# Shaping a minibinder against a Nitrososphaerota DUF5679 protein

A leucine on a strand of the target, the DUF5679 domain-containing protein from Nitrososphaerota, lay at the heart of the binding site. Both the third strand and the second helix of an 82-residue minibinder leaned on it. All structures here were computed, and the effect of each swap was judged from a prediction of the interface, not from a measurement.

Target sequence: MSLPIMGAPDKKSPILVVYTIEQCTKCKKQTKREFTEGDIVHKLTSDCKDCNEKLMISLIYGEPKKKN

Starting binder: SAFVELYINAHGLLVLQINVAGNVIILISEASPEKARKHRRIGEKSKARAERIAALAEQDEDEAERQVKQMINDLAYEVLAY

Folding the sequences together gives this model.
Amino acid sequence: MSLPIMGAPDKKSPILVVYTIEQCTKCKKQTKREFTEGDIVHKLTSDCKDCNEKLMISLIYGEPKKKN
Amino acid sequence: SAFVELYINAHGLLVLQINVAGNVIILISEASPEKARKHRRIGEKSKARAERIAALAEQDEDEAERQVKQMINDLAYEVLAY
Repeated sequence: MSLPIMGAPDKKSPILVVYTIEQCTKCKKQTKREFTEGDIVHKLTSDCKDCNEKLMISLIYGEPKKKN
Repeated sequence: SAFVELYINAHGLLVLQINVAGNVIILISEASPEKARKHRRIGEKSKARAERIAALAEQDEDEAERQVKQMINDLAYEVLAY
């Protein structure tokens, strides 16, 4: 986990899997990938495979690795 | 539980954090007055939705999970809309 998001310091903090959502600037299709340090909203990243246009980061989120 | 925070982190980046039913949604961007206003508006609208989903999770975890995924999708489009 490379995000500065701190779970509570207590023993019940879940381990989060962090994803970055990118949106194609042309077709608006969203793709999800693992978070990489330096990801910020509105950053242009790689090319959309379908359009050869740039993807733009729209959202970052973490979810619990296991529900139990 | 659910909560929403908007702050500038140690690196000077603007962060909107939304915690909902064990999930953490992050809007991290370069700080500017325009982005601060947009993130604040998103945060205000998201707080009630996050609270409803957190309450729902106490009764129906599967539906709450579905609604969190929908919320994430909705926010992803809203963030890039103007």

That central residue was target Leu59. Nearby, binder Val24, Ile26 and Ile28 made backbone hydrogen bonds with target Gly62, Ile60 and Val41, while the second helix reached across target Ile21, Gln23 and Ser58.

## Design 1

Leucine went in place of Ala76, a second-helix residue that rested against target Ile21 and Leu59. The calculation strongly disfavored the swap, and it was dropped. No reliable binding arrangement emerged, possibly because the larger side chain could not fit where the helix approached the target.

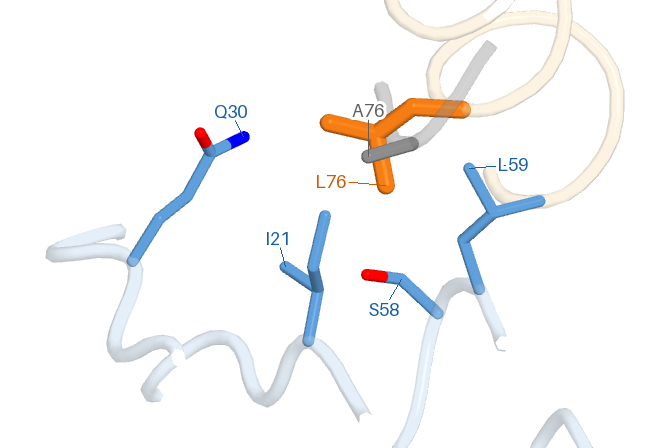
Leucine (orange) in place of binder Ala76 (gray), with target Ile21, Gln30, Ser58 and Leu59 in blue. Each close-up shows one of several predicted models, with close polar atoms joined by dashes; the text follows the consensus of the predictions, so the two can differ.

## Design 2

A turn along the same helix, alanine stood in place of Leu80, which had contacted target Gln23, His42, Met56 and Ser58. This was predicted to be helpful, and the design became the current lead. Ala80 only grazed those residues and target Gln30, so a small side chain may have let the helix settle more comfortably.

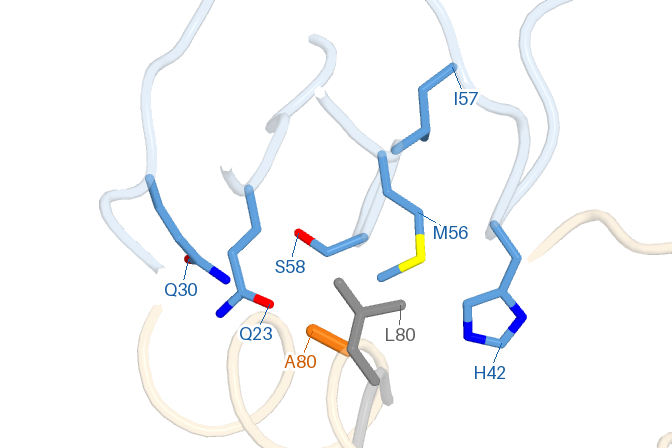
Alanine in place of binder Leu80, near target Gln23, His42, Met56 and Ser58.

## Design 3

This design put isoleucine in place of Lys35, a first-helix residue hydrogen-bonded to target His42, and methionine in place of Ala80, which lightly touched the patch around target Gln23. The pair was disfavored and set aside. Ile35 had no lasting target contact, Met80 pressed against target Gln23, Met56 and Ser58, and binder Leu75 left target Leu59. Either the lost hydrogen bond or the restored bulk could have been responsible.

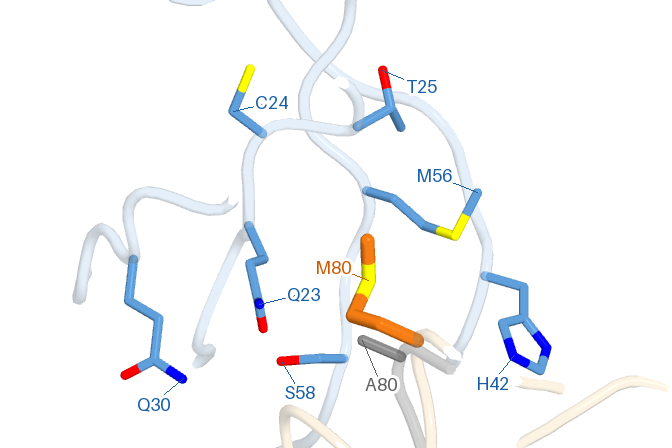
Methionine in place of binder Ala80, near target Gln23, Met56 and Ser58.

## Design 4

Leucine in place of Ala76 was tried with Ala80 now present. Ala76 had touched target Ile21 and Leu59, with a backbone hydrogen bond to target Gln30. The swap was predicted to be very harmful, so alanine stayed. The complex could not be modelled with confidence, suggesting that trimming position 80 had made no room at 76.

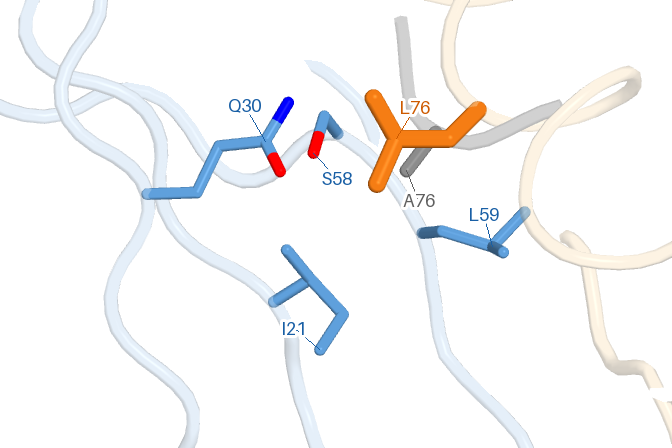
Leucine in place of binder Ala76, beside target Ile21, Gln30 and Leu59.

## Design 5

Tyrosines went in place of Leu13, which brushed target Ile40 from the second strand, and Ile26, which lay against target Ile60 and paired with its backbone. The calculation favored the combination, making it the current lead. Tyr13 sat more firmly on Ile40, and Tyr26 kept both interactions with Ile60. Binder Ile28 also reached Ile60, although binder Lys35 lost its hydrogen bond to target His42. The rings may have covered this hydrophobic surface better, but neither was tested alone.

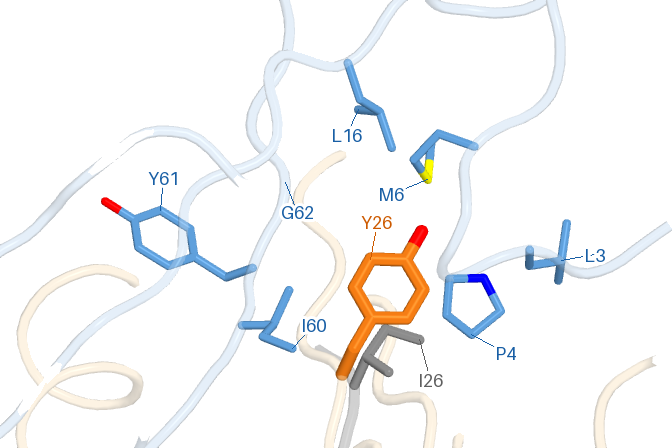
Tyrosine in place of binder Ile26, with target Pro4, Met6, Leu16 and Ile60.

## Design 6

The third strand received alanine in place of Tyr26 and tyrosine in place of Leu27, which had contacted target Ile60 and Leu59, respectively. Strongly disfavored by the calculation, the pair was discarded. Ala26 still touched Ile60 and kept the backbone bond, while Tyr27 lay on target Val41. Lost coverage at 26 or crowding at 27 might explain the drop.

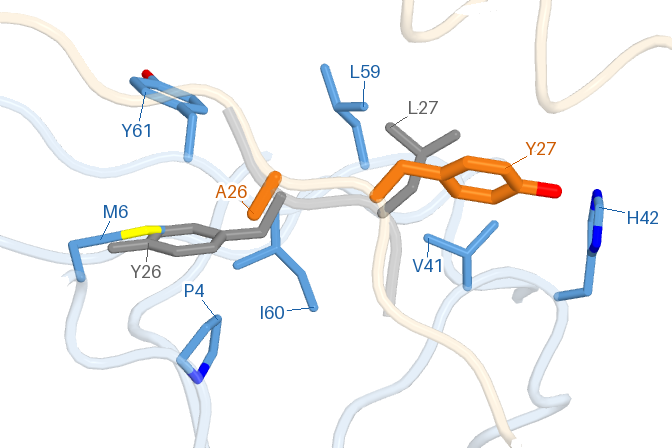
Alanine in place of binder Tyr26 and tyrosine in place of Leu27, with target Val41, Leu59 and Ile60.

## Design 7

Methionine was put in place of Glu65, a second-helix residue then without a consistent target partner. The swap was predicted to be harmless but brought no gain, and was not kept. Met65 found no partner either, which probably explains the indifference.

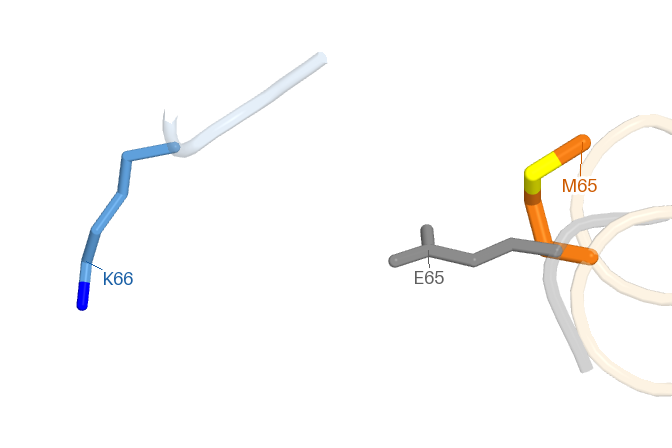
Methionine in place of binder Glu65, with target Lys66.

## Design 8

Histidine in place of Lys35, which skimmed target His42, accompanied leucine in place of Ala76, which met target Ile21, Leu59 and Gln30. The predicted effect was severely harmful, and the current lead stood. His35 also skimmed His42. Leu76 contacted target Ile21, Gln30 and Ser58 but not Leu59, while binder Leu75 and Tyr77 lost Leu59 and Gln30, respectively. Given its earlier results alone, leucine probably displaced the helix.

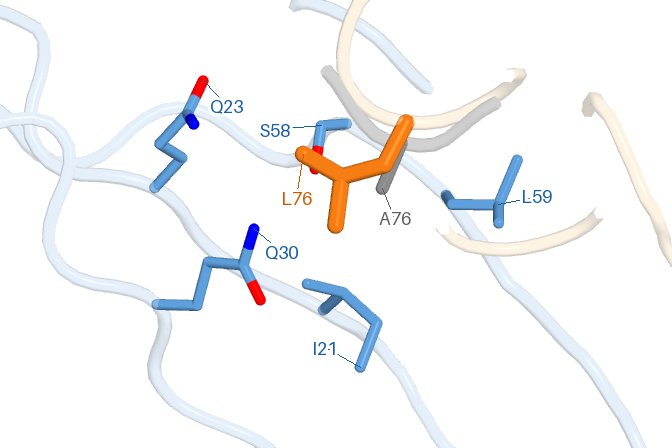
Leucine in place of binder Ala76, among target Ile21, Gln30, Ser58 and Leu59.

## Design 9

Here phenylalanine stood in place of Tyr7, a first-strand residue with no regular target contact, and asparagine in place of Tyr13, which rested on target Ile40. The calculation was indifferent, so both tyrosines stayed. Phe7 remained unengaged, and Asn13 hardly reached Ile40. This suggested that a ring at 13 was dispensable.

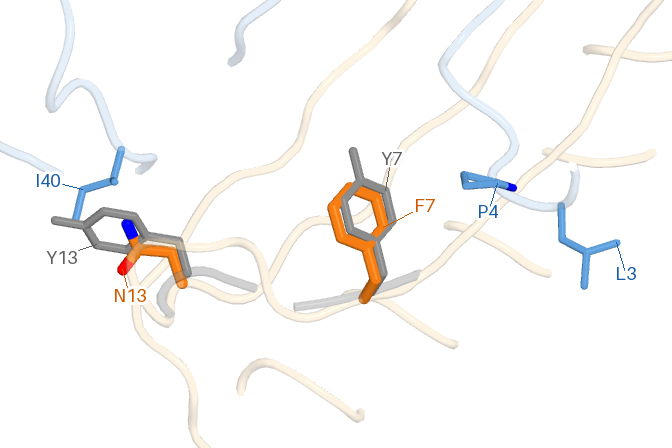
Phenylalanine in place of binder Tyr7 and asparagine in place of Tyr13, with target Leu3, Pro4 and Ile40.

## Design 10

Threonine went in place of Lys35, whose contact with target His42 was faint. Predicted to be harmless, the swap left the current lead unchanged. Thr35 made no stable contact, so the lysine apparently contributed little at this stage.

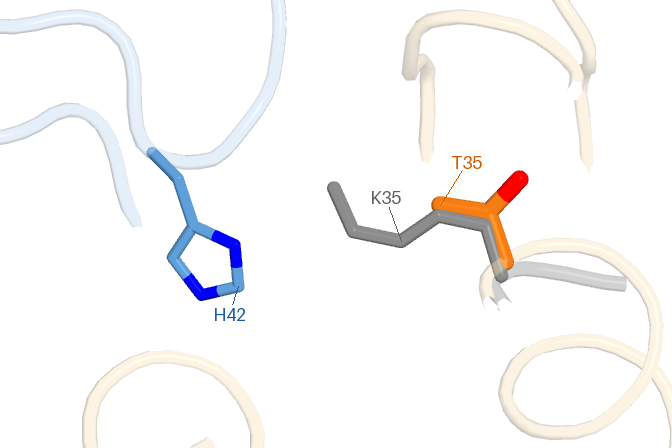
Threonine in place of binder Lys35, with target His42.

## Design 11

On the second strand, phenylalanine was put in place of Gln17, which had no persistent contact with the target. The calculation disfavored it, and glutamine was retained. Phe17 did not engage the target either, so the contacts leave this result unexplained.

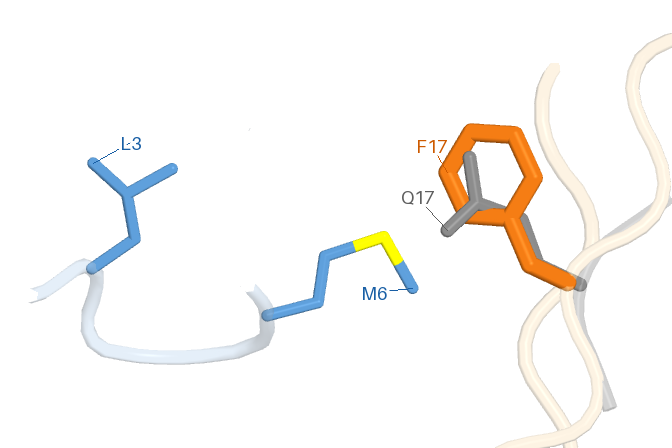
Phenylalanine in place of binder Gln17, with target Leu3 and Met6.

## Design 12

This design carried methionine in place of Asn23, which touched target Glu63 from the third strand, and leucine in place of Lys38, an unengaged first-helix residue. Together they were predicted to be helpful, and both entered the current lead. Met23 stayed against Glu63, and Leu38 grazed target His42. Binder Lys35 settled on His42 and binder Lys69 formed a salt bridge with Glu63, while binder Leu75 loosened from target Leu59. The benefit may have come through these neighbors, and cannot be assigned to either swap.

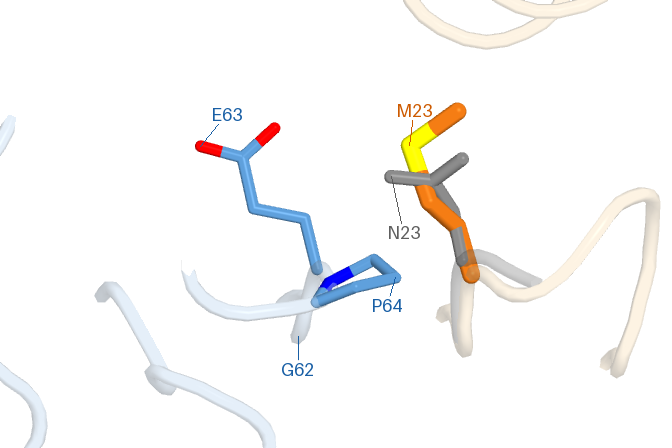
Methionine in place of binder Asn23, beside target Gly62, Glu63 and Pro64.

## Design 13

Valines went in place of Ile28, which lay on target Ile40 and Ile60, and Leu75, which scarcely met target Leu59. The computed effect was neutral, and neither was adopted. Val28 lost Ile40 but kept Ile60 and the backbone bond to target Val41. Binder Val75 and Leu27 closed on Leu59, and binder Tyr77 hydrogen-bonded to the backbone of target Lys28. The shorter side chains seemed to preserve enough hydrophobic packing.

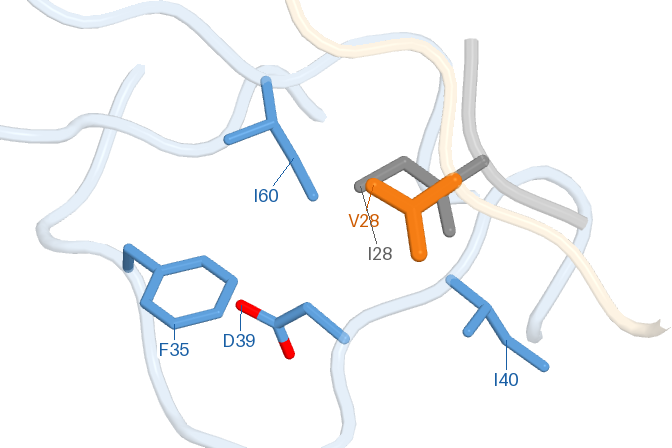
Valine in place of binder Ile28, with target Phe35, Ile40 and Ile60.

## Design 14

Valine in place of Ile28 was then tried alone, shortening the side chain that touched target Ile40 and Ile60. It was predicted to be harmless, though isoleucine remained in the current lead. Val28 contacted target Leu3 and Ile60, amid other shifts that included binder Val79 leaving target His42. The preserved backbone bond to target Val41 may have mattered more than one carbon.

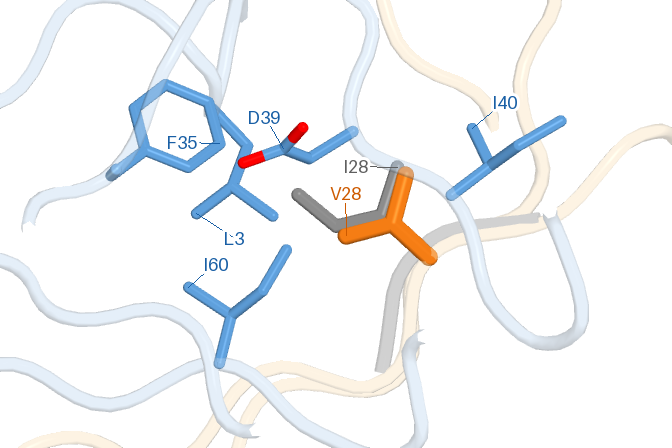
Valine in place of binder Ile28, with target Leu3, Ile40 and Ile60.

## Design 15

Isoleucines stood in place of Val24, which touched target Leu16 and paired with target Gly62, and Ala76, which sat against target Ile21 and Leu59. The design was disfavored by the calculation and dropped. Ile24 kept the same partners, and Ile76 added target Gln30. New hydrogen bonds appeared elsewhere, but binder Tyr77 and Ala80 lost target Gln30 and Gln23. Bulk at 76 plausibly lifted the helix end, although the swaps were not separated.

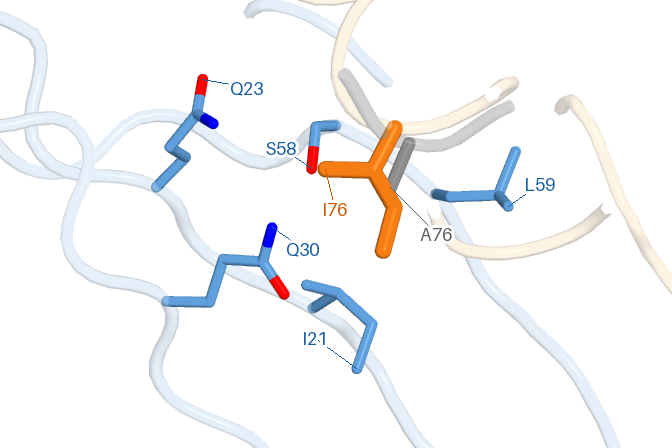
Isoleucine in place of binder Ala76, near target Ile21, Gln30 and Leu59.

## Design 16

Arginine went in place of Glu65, which by now formed a salt bridge with target Lys66 but lay near the like charge of target Glu63. The calculation had no preference, and glutamate stayed. Arg65 rested on target Pro64, so relief from repulsion may have offset the lost salt bridge.

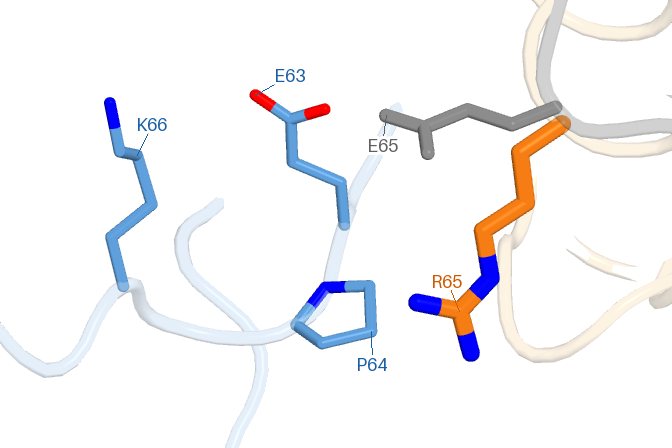
Arginine in place of binder Glu65, with target Glu63, Pro64 and Lys66.

## Design 17

Tyrosine in place of Lys35, which leaned on target His42, was combined with arginine in place of Glu65, the neighbor of target Glu63 and Lys66. The pair was predicted to be neither helpful nor harmful, and was not kept. Tyr35 touched target Val41 and His42 and hydrogen-bonded to the latter, while Arg65 again met target Pro64. These gains perhaps only balanced the lost salt bridge and binder Val79's separation from His42.

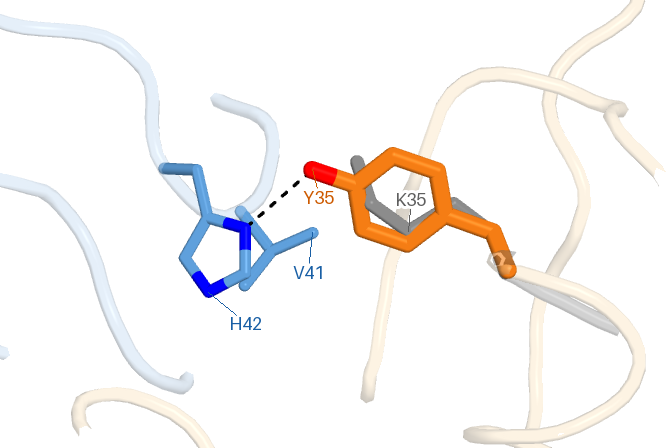
Tyrosine in place of binder Lys35, beside target Val41 and His42.

## The overall best design

Design 12 finished best, with a confidently predicted interface that was strongly favored over the start. It carried the new residues Tyr13, Met23, Tyr26, Leu38 and Ala80.

Final binder: SAFVELYINAHGYLVLQINVAGMVIYLISEASPEKARLHRRIGEKSKARAERIAALAEQDEDEAERQVKQMINDLAYEVAAY

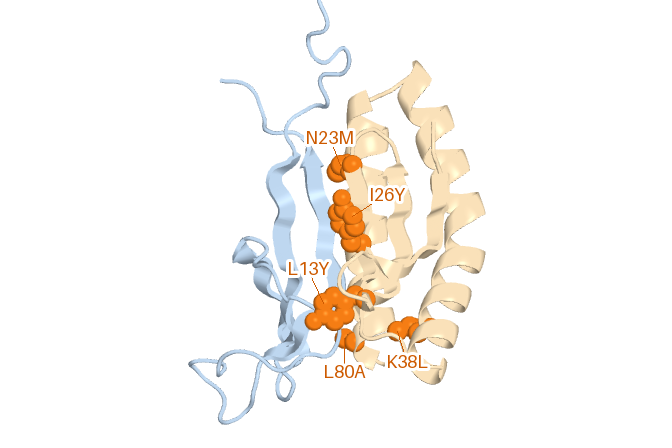
The final complex, with the target pale blue, the binder pale orange and side chains that differ from the start as orange spheres.

## What this target wants

The predictions favored a binder strand whose backbone at 24, 26 and 28 paired with target Gly62, Ile60 and Val41, and whose hydrophobic side chains covered target Leu16, Leu59 and Ile60. Isoleucine or valine served at 28. Tyr26 was favored together with Tyr13, and Met23 together with Leu38.

On the binder's second helix, the predictions favored alanine at 76, facing target Ile21 and Leu59, and at 80, facing target Gln23. Larger Ile72, Tyr77 and Val79 packed around them, and Lys69 complemented target Glu63. Binder positions 13, 35 and 65 tolerated varied chemistry.

The clearest thing to avoid was bulk at 76, followed by bulk at 80. Phenylalanine at 17 was also disfavored, and alanine at 26 combined with tyrosine at 27 strongly so.